# Substitutions at the interface between a nanobody and an AlpA family transcriptional regulator

The target is an AlpA family transcriptional regulator from Alphaproteobacteria, possibly a single domain of it, and the binder is a nanobody of 126 residues. Structures and binding outcomes alike are computed from models, and no experiment has yet tested them.

Target sequence: MTPDNDNLPRMMSAKEAAIATSLSRTLLFFMSKEGEFPQPVQLGKKRIGYVRAEVDAWLDQRIADRAA

Starting binder sequence: QVQLVESGGGLVQAGDSLRLSCAASGRSISLYSMGWFRQALGKEREFVAVINWDGGSTYYTDSVKGRFTISRDNAKNTVYLQMNSLKPEDTAVYYCARGGVFGRRGMITESYYKYWGQGTQVTVSS

This is the structural model for those sequences.
């Protein structure tokens, strides 16, 4: 359980994004390539991450879309 | 699955204005870039205008810059193309398209867009 903290990191790792979305890292990457998930940010030579605010907004929109 | 339906096309005279609408259903267009493309008879479909997800960035092909304005109304799930000072060379079928989520490079490229409307005909007579 994550503590209630307004000071969450700006970036998510690929693993963190997979946990947050309940989707595999591979699926998230393919969805990004198709424009259906936020584009990853290259953080290192072999390391990507996602912007936390974008993933959160994306999730909020998916939740809102279930009513449509 | 998002469905896009364009409307507002028609036959007008050179110098006239038209406003095209693109109503999206099934899925929201919020957070997505949206674009207008056009295809004249016998030609390749070409980029016209693109608006970023937040409405803050727009891009236009050179031949329409200053005459056309793309806008969005996320509450109505709709994108618009205001076309002023129409010319016969603007005659084409106009397509609305939904691109990628958030800001992305390559938004003027047709292959960036996965969902397309059926198109609306705009004919500008001299």
């Amino acid at each position: 359980m994550t503590p209630d903290n307004d000071n969450l990191p700006r970036m998510m790792s690929a693993k963190e994004a997979a946990i947050a979305t309940s989707l595999s890292r591979t699926l998230l990457f393919f969805m990004s390539k198709e424009g259906e998930f936020p584009q990853p940010v290259q953080l290192g030579k072999k390391r990507i991450g996602y912007v936390r605010a974008e993933v959160d907004a994306w999730l909020d929109q998916r939740i809102a879309d279930r009513a449509a | 699955q998002v469905q896009l339906v364009e409307s507002g096309g028609g036959l007008v005279q050179a110098g006239d204005s038209l406003r095209l609408s693109c109503a999206a259903s099934g899925r929201s267009i919020s957070l997505y870039s949206m674009g207008w493309f056009r295809q004249a008879l016998g030609k390749e479909r070409e980029f016209v205008a693109v608006i970023n997800w937040d409405g803050g960035s727009t891009y236009y092909t050179d031949s329409v810059k200053g005459r056309f304005t793309i806008s969005r109304d996320n509450a109505k799930n709709t994108v618009y193309l205001q076309m002023n000072s129409l010319k016969p060379e603007d005659t084409a079928v106009y397509y609305c398209a939904r691109g990628g989520v958030f800001g992305r490079r390559g938004m003027i490229t047709e292959s960036y867009y996965k969902y397309w409307g059926q198109g609306t005909q705009v004919t500008v007579s001299s």

Residues are numbered sequentially along each chain, not by an antibody scheme. The modelled site on the target combines a loop, Gly35 to Gln39, with helical residues on either side, among them Glu34, Glu54 and Gln61. It is rich in acidic side chains but also offers the nonpolar surfaces of Phe37 and Pro38. In the starting binder, the first binding loop (CDR1) lies near Gln61 and Arg62, while the third (CDR3) covers the target's loop. There, Val101 pairs backbone to backbone with Gly35, Phe102 rests against Pro38 and Glu54, and Lys114 forms a salt bridge with Glu34. Each variant below is compared with the reference, the best design so far.

## 1. Positions 27, 28 and 98

This variant combines glutamate in place of Arg27, tyrosine in place of Ser28 and tyrosine in place of Arg98. In the reference, Arg27 sits near the like-charged Arg62 of the target, Ser28 touches Gln61, and Arg98 forms a salt bridge with Glu36. In the model, the three substitutions render the binder less sticky toward the target, and the reference stands. None of the new side chains is placed reliably. Losing the positive charge that faces Glu36 may contribute, but the substitutions are not separated.

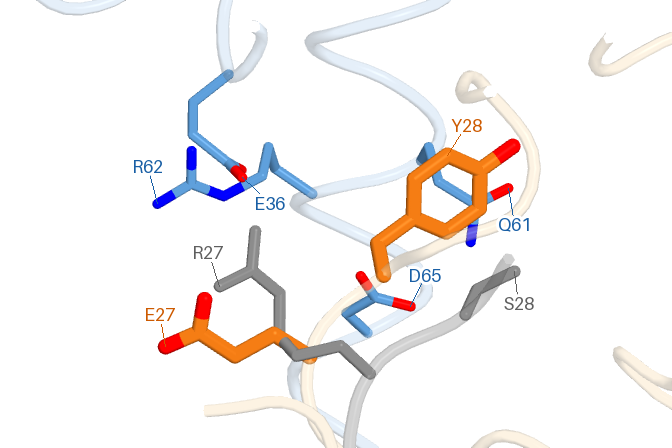
Glutamate in place of Arg27 and tyrosine in place of Ser28, laid onto the earlier design's pose, near target residues Glu36, Gln61, Arg62 and Asp65 (old side chains gray, new ones orange, target blue). Dashes in these pictures mark polar contacts in a single prediction; the text follows the consensus of the predictions, so the two can differ.

## 2. Positions 28 and 100

Here asparagine replaces Ser28, which touches Gln61, and isoleucine replaces Gly100, which only grazes the target's Gly35. Predicted binding of the target deteriorates after this pair of substitutions, so the reference is kept. The model does not settle on a position for either new side chain, and the contacts therefore leave the result unexplained.

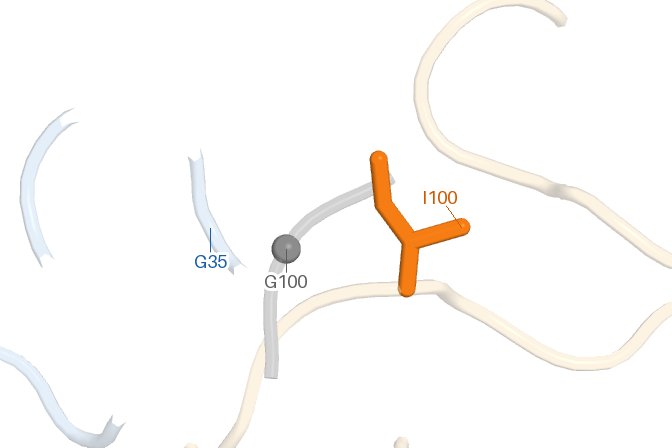
Isoleucine in place of Gly100, near target residue Gly35.

## 3. Positions 30, 100 and 108

Threonine takes the place of Ser30, which lightly touches Gln61; arginine takes the place of Gly100, beside the target's Gly35; and tyrosine takes the place of Ile108, which has no steady contact with the target. Together, these substitutions are expected to improve binding, and the variant becomes the new reference. The Arg100 side chain hydrogen-bonds to the backbone of Lys33 and lies against Gly35, whereas Thr30 and Tyr108 gain nothing obvious. Leu31 also reaches Trp58. The new polar contact from Arg100 is a likely contributor, though no variant isolates it.

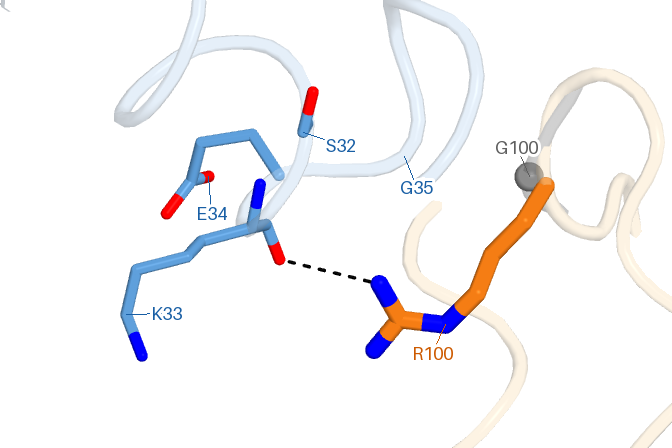
Arginine in place of Gly100, near target residues Ser32, Lys33, Glu34 and Gly35.

## 4. Positions 27, 28 and 114

The substitutions are glutamate for Arg27, which lies against Arg62 despite the like charge; alanine for Ser28, which brushes Gln61 and Asp65; and tyrosine for Lys114, which holds a salt bridge with Glu34. Put simply, the combination is predicted to make this binder stick to the target much less tightly, and the reference is retained. No new side chain has a dependable pose. Tyrosine carries no positive charge to offer Glu34, which may account for part of the loss.

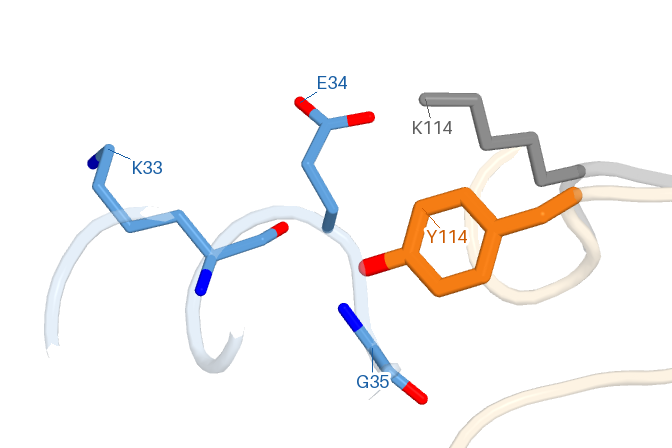
Tyrosine in place of Lys114, laid onto the earlier design's pose, near target residues Lys33, Glu34 and Gly35.

## 5. Position 32

A single substitution puts valine in place of Tyr32, which hydrogen-bonds to Glu36 and lies against it. By prediction, it leaves the binder about equally good, and the reference is not replaced. Val32 has no steady contact with the target. Elsewhere, however, Val101 reaches Trp58 and Arg104 forms a salt bridge with Glu54, and these gains may offset the lost tyrosine contacts.

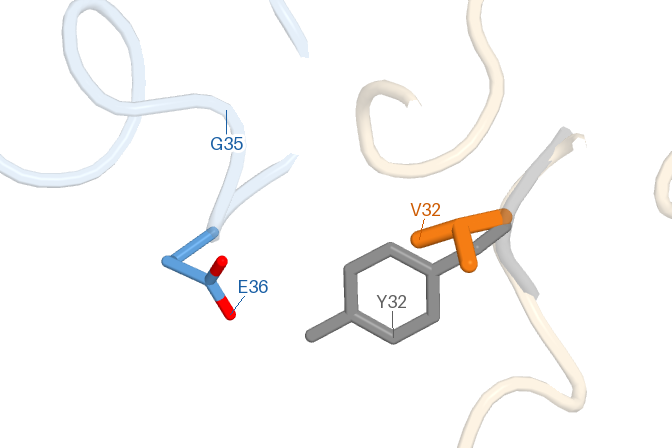
Valine in place of Tyr32, near target residues Gly35 and Glu36.

## 6. Positions 27, 101 and 102

Glutamate replaces Arg27, again beside Arg62, while tyrosine replaces both Val101 and Phe102. Val101 pairs with the backbone of Gly35 and lies along the stretch from Gly35 to Pro38; Phe102 covers Pro38 and Glu54. In the model, this variant is far less sticky toward the target, and the reference stays in place. The new side chains have no reliable positions. A bulkier residue at 101 may fit poorly in so closely contacted a spot, but the three effects cannot be told apart.

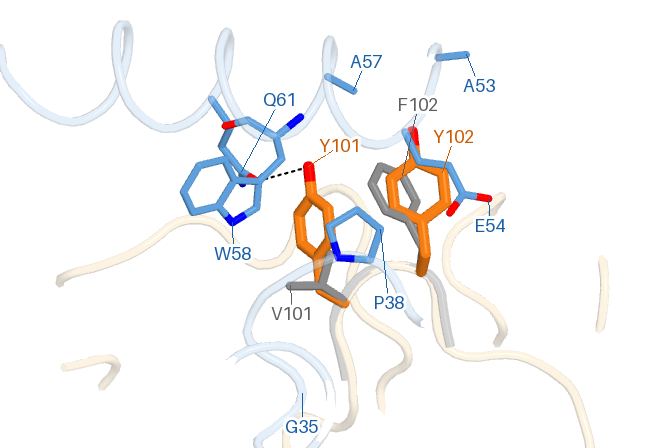
Tyrosine in place of Val101 and of Phe102, near target residues Gly35, Pro38, Glu54 and Trp58.

## 7. Positions 28, 30 and 114

Threonine replaces Ser28, which brushes Gln61 and Asp65; serine returns in place of Thr30, which grazes Gln61; and tyrosine again replaces Lys114, the partner of Glu34. Predicted binding deteriorates markedly, and the reference carries on unchanged. The poses of the new residues are uncertain. Two changes are small and polar, so the lost charge at position 114 is the more plausible cause, though unproven.

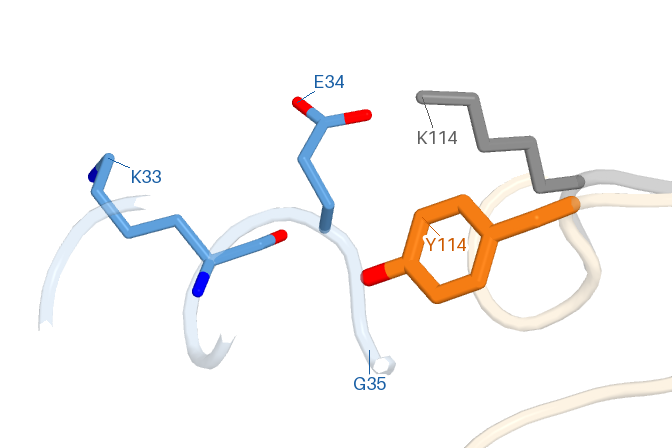
Tyrosine in place of Lys114, laid onto the earlier design's pose, near target residues Lys33, Glu34 and Gly35.

## 8. Positions 28, 32 and 101

Asparagine replaces Ser28, at the edge of Gln61 and Asp65; proline replaces Tyr32, which contacts Glu36; and asparagine replaces Val101, which touches Gly35 through Pro38. This set is expected to weaken binding severely, and the reference remains. No confident placement emerges for the new side chains. Asparagine is polar where valine met Phe37 and Pro38, a probable mismatch, while proline may also disturb the shape of CDR1.

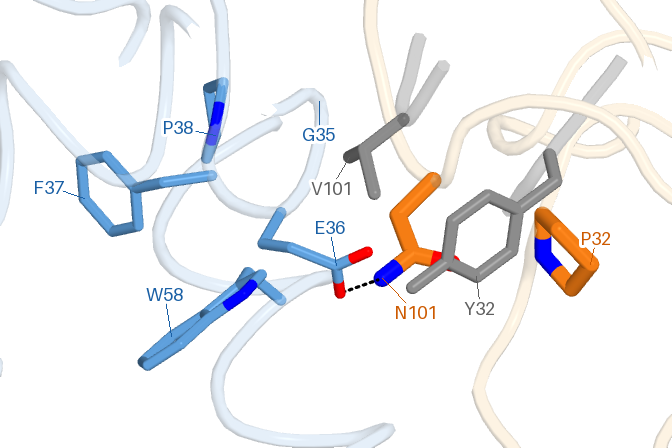
Asparagine in place of Val101 and proline in place of Tyr32, near target residues Gly35, Glu36, Phe37, Pro38 and Trp58.

## 9. Positions 30 and 114

Serine replaces Thr30, which grazes Gln61, and arginine replaces Lys114, which forms the salt bridge with Glu34. Put simply, the pair is predicted to make this binder stick to the target less tightly, and the reference is kept. The pose of Arg114 is unreliable. Because arginine preserves the positive charge, loss of charge cannot be the reason, and the contacts suggest no other.

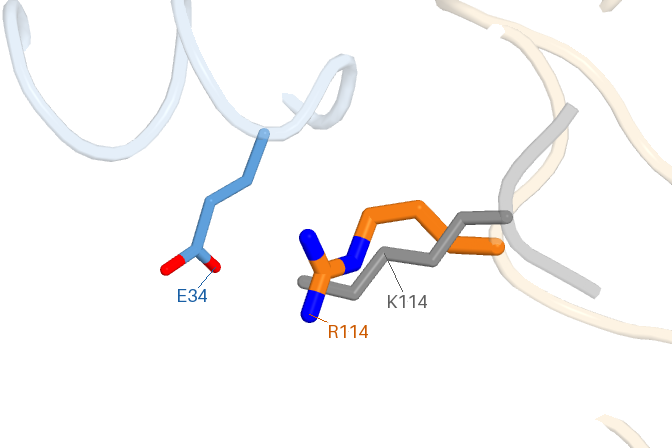
Arginine in place of Lys114, near target residue Glu34.

## 10. Positions 28, 32 and 105

Leucine replaces Ser28, which brushes Gln61 and Asp65; valine replaces Tyr32, which contacts Glu36; and lysine replaces Arg105, which has no steady contact. The combination leaves a stronger binder, by prediction, and becomes the new reference. Leu28 lies against Gln61, Ala64 and Ala68, and its backbone hydrogen-bonds to Gln61 and Asp65. The salt bridge from Arg98 to Glu36 disappears, evidently without a net penalty. Since valine at 32 alone changes little, the nonpolar contacts of Leu28 probably matter most, although Lys105 is not tested separately.

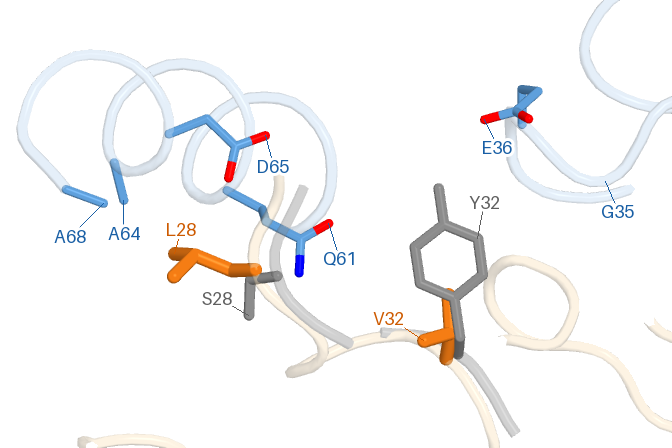
Leucine in place of Ser28 and valine in place of Tyr32, near target residues Glu36, Gln61, Ala64, Asp65 and Ala68.

## 11. Positions 33 and 52

Aspartate replaces Ser33 and serine replaces Asn52, in the second binding loop (CDR2). Neither original residue has a steady contact with the target. In the model, this variant is stickier toward the target, and it is adopted as the reference. The new residues make no steady contact either. The Arg104 side chain now hydrogen-bonds to the backbone of Ser32, but how the substitutions bring this about is not evident.

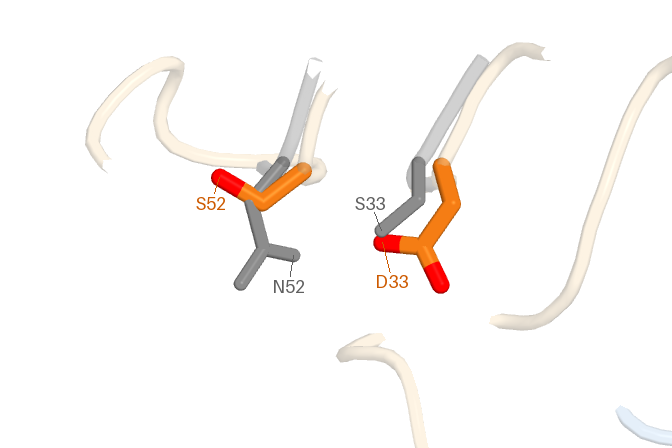
Aspartate in place of Ser33 and serine in place of Asn52, with no target residue close enough to be drawn.

## 12. Positions 26, 27 and 30

Tryptophan replaces Gly26, which grazes Asp65 and Ala68; asparagine replaces Arg27, which now forms a salt bridge with Glu36 and lies against Asp65; and asparagine replaces Thr30, which hydrogen-bonds to Gln61. Predicted binding deteriorates strongly, and the reference holds. The new side chains lack trustworthy poses. Neutral asparagine cannot replace the salt bridge of Arg27, one likely factor among three changes.

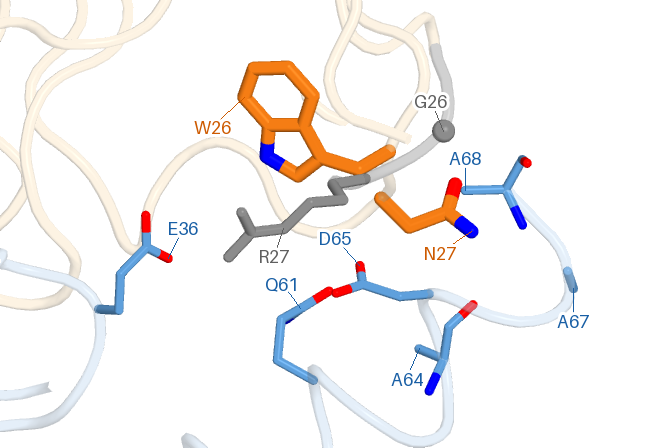
Asparagine in place of Arg27 and tryptophan in place of Gly26, laid onto the earlier design's pose, near target residues Glu36, Gln61, Asp65 and Ala68.

## 13. Positions 28, 31 and 32

Threonine replaces Leu28, which covers Gln61, Ala64 and Ala68, and also Leu31, which lies against Gln61. Tyrosine returns in place of Val32, which makes no steady contact. These substitutions are expected to weaken binding greatly, and the reference is unchanged. No new pose is dependable. The shared loss of two nonpolar side chains from CDR1 offers a reasonable, if unseparated, explanation.

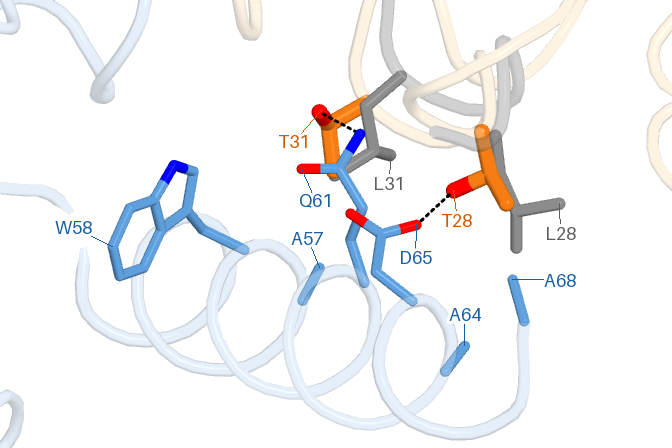
Threonine in place of Leu28 and of Leu31, near target residues Trp58, Gln61, Ala64 and Ala68.

## 14. Position 30

Histidine alone replaces Thr30, whose hydrogen bond reaches Gln61. Put simply, it is predicted to make this binder stick to the target far less tightly, and the reference remains. His30 merely grazes Gln61. Around it, Leu28 leaves Ala64 and Ala68 for Trp58 and Arg62, and Val101 loses Trp58. The larger side chain probably disturbs its neighbours as well as giving up the hydrogen bond.

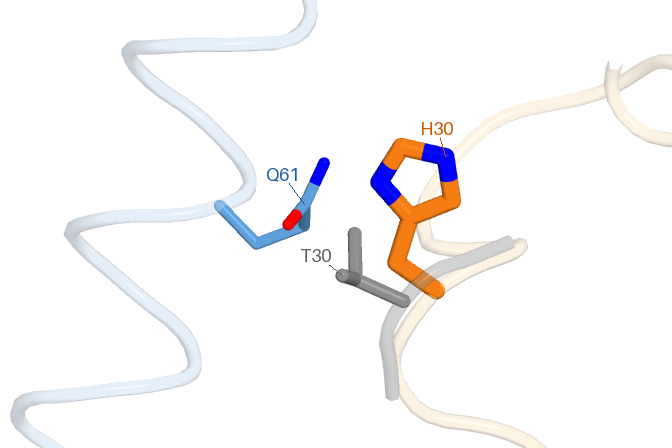
Histidine in place of Thr30, near target residue Gln61.

## 15. Position 31

Glutamine alone replaces Leu31, which lies against Gln61. The substitution leaves a much weaker binder, according to the prediction, and the reference is retained. Gln31 still touches Gln61, and its side chain hydrogen-bonds to the backbone of Ala57, yet Val101 loses its contact with Pro38. The new hydrogen bond apparently does not repay the loss of a nonpolar side chain.

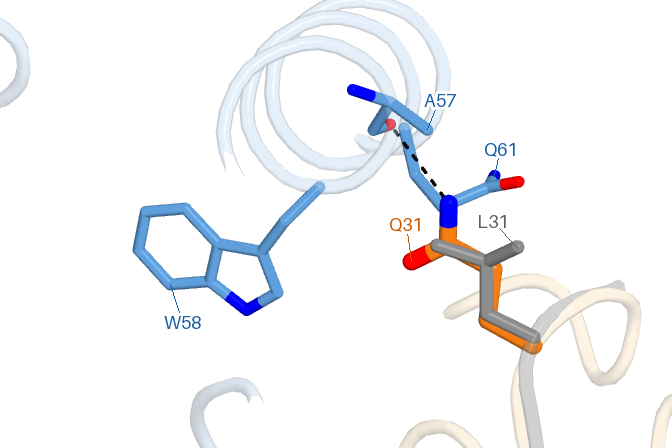
Glutamine in place of Leu31, near target residues Ala57, Trp58 and Gln61.

## 16. Positions 31, 100 and 101

Glycine replaces Leu31, against Gln61; asparagine replaces Arg100, which bonds to the backbone of Lys33; and aspartate replaces Val101, which touches Gly35 through Pro38 and also Trp58. In the model, the binder becomes far less sticky toward the target, and the reference stands. The new poses are unreliable. Aspartate brings negative charge close to Glu36, which is probably unfavorable, but the other two losses may weigh as much.

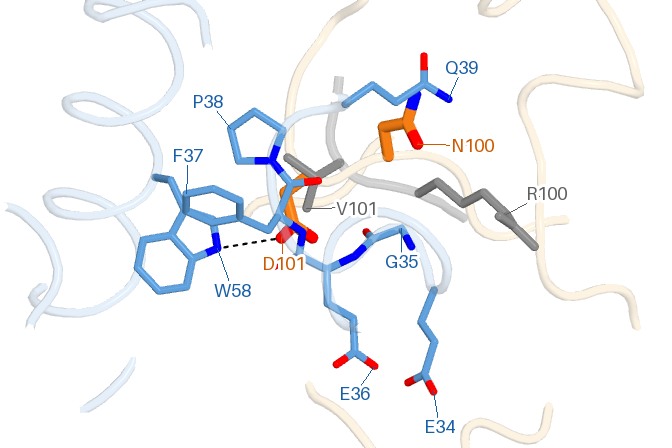
Aspartate in place of Val101 and asparagine in place of Arg100, near target residues Gly35, Glu36, Phe37, Pro38 and Trp58.

## 17. Position 107

Alanine replaces Met107, a CDR3 residue without steady contact with the target. Predicted binding improves, and the variant is carried forward as the reference. Ala107 makes no steady contact either, so the interface does not explain the gain.

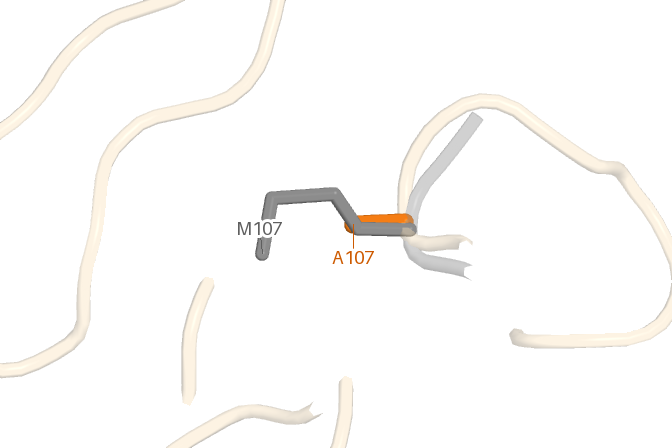
Alanine in place of Met107, with no target residue close enough to be drawn.

## The final design and what the target favors

The last variant is the best design overall, with predicted binding far better than that of the starting binder. Its modelled interface is only moderately confident.

Final binder sequence: QVQLVESGGGLVQAGDSLRLSCAASGRLITLVDMGWFRQALGKEREFVAVISWDGGSTYYTDSVKGRFTISRDNAKNTVYLQMNSLKPEDTAVYYCARGRVFGRKGAYTESYYKYWGQGTQVTVSS

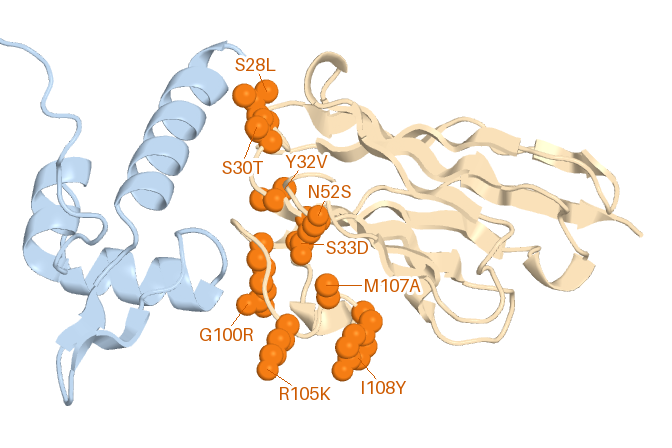
The whole final complex, with the target pale blue, the binder pale orange and the side chains that differ from the start shown as orange spheres.

The predictions favor a binder that joins a nonpolar CDR1 to a CDR3 both nonpolar and positively charged. In CDR1, leucine suits position 28, against Gln61, Ala64 and Ala68, and position 31, against Ala57 and Gln61. The evidence is firmest at 31, where glutamine alone is costly; at 28, every comparison involves other changes. Threonine suits position 30, where histidine alone is also costly. Position 32 tolerates valine in place of tyrosine.

In CDR3, the predictions favor a compact nonpolar residue at 101, facing Phe37, Pro38 and Trp58; tyrosine, asparagine and aspartate all accompany large losses there, though never alone. Phe102 covers Pro38 and Glu54 and is best kept, on the limited evidence of one combined variant.

Positive charge answers the target's acidic residues: Arg27 meets Glu36 and Asp65, and Lys114 meets Glu34 and Glu36. Every variant that alters either position is predicted to be worse, always in company. Even arginine is no proven stand-in for Lys114. Arg100 and Arg104 add hydrogen bonds to the target's backbone. Charge is not sufficient in itself, however, since the salt bridge of Arg98 vanishes in an improved variant.

What the predictions advise against is polar replacement of the CDR1 leucines, negative charge beside the target's glutamates, and bulk at position 30. Finally, some gains accompany residues that never touch the target, such as Ala107, a reminder that visible contacts do not account for everything.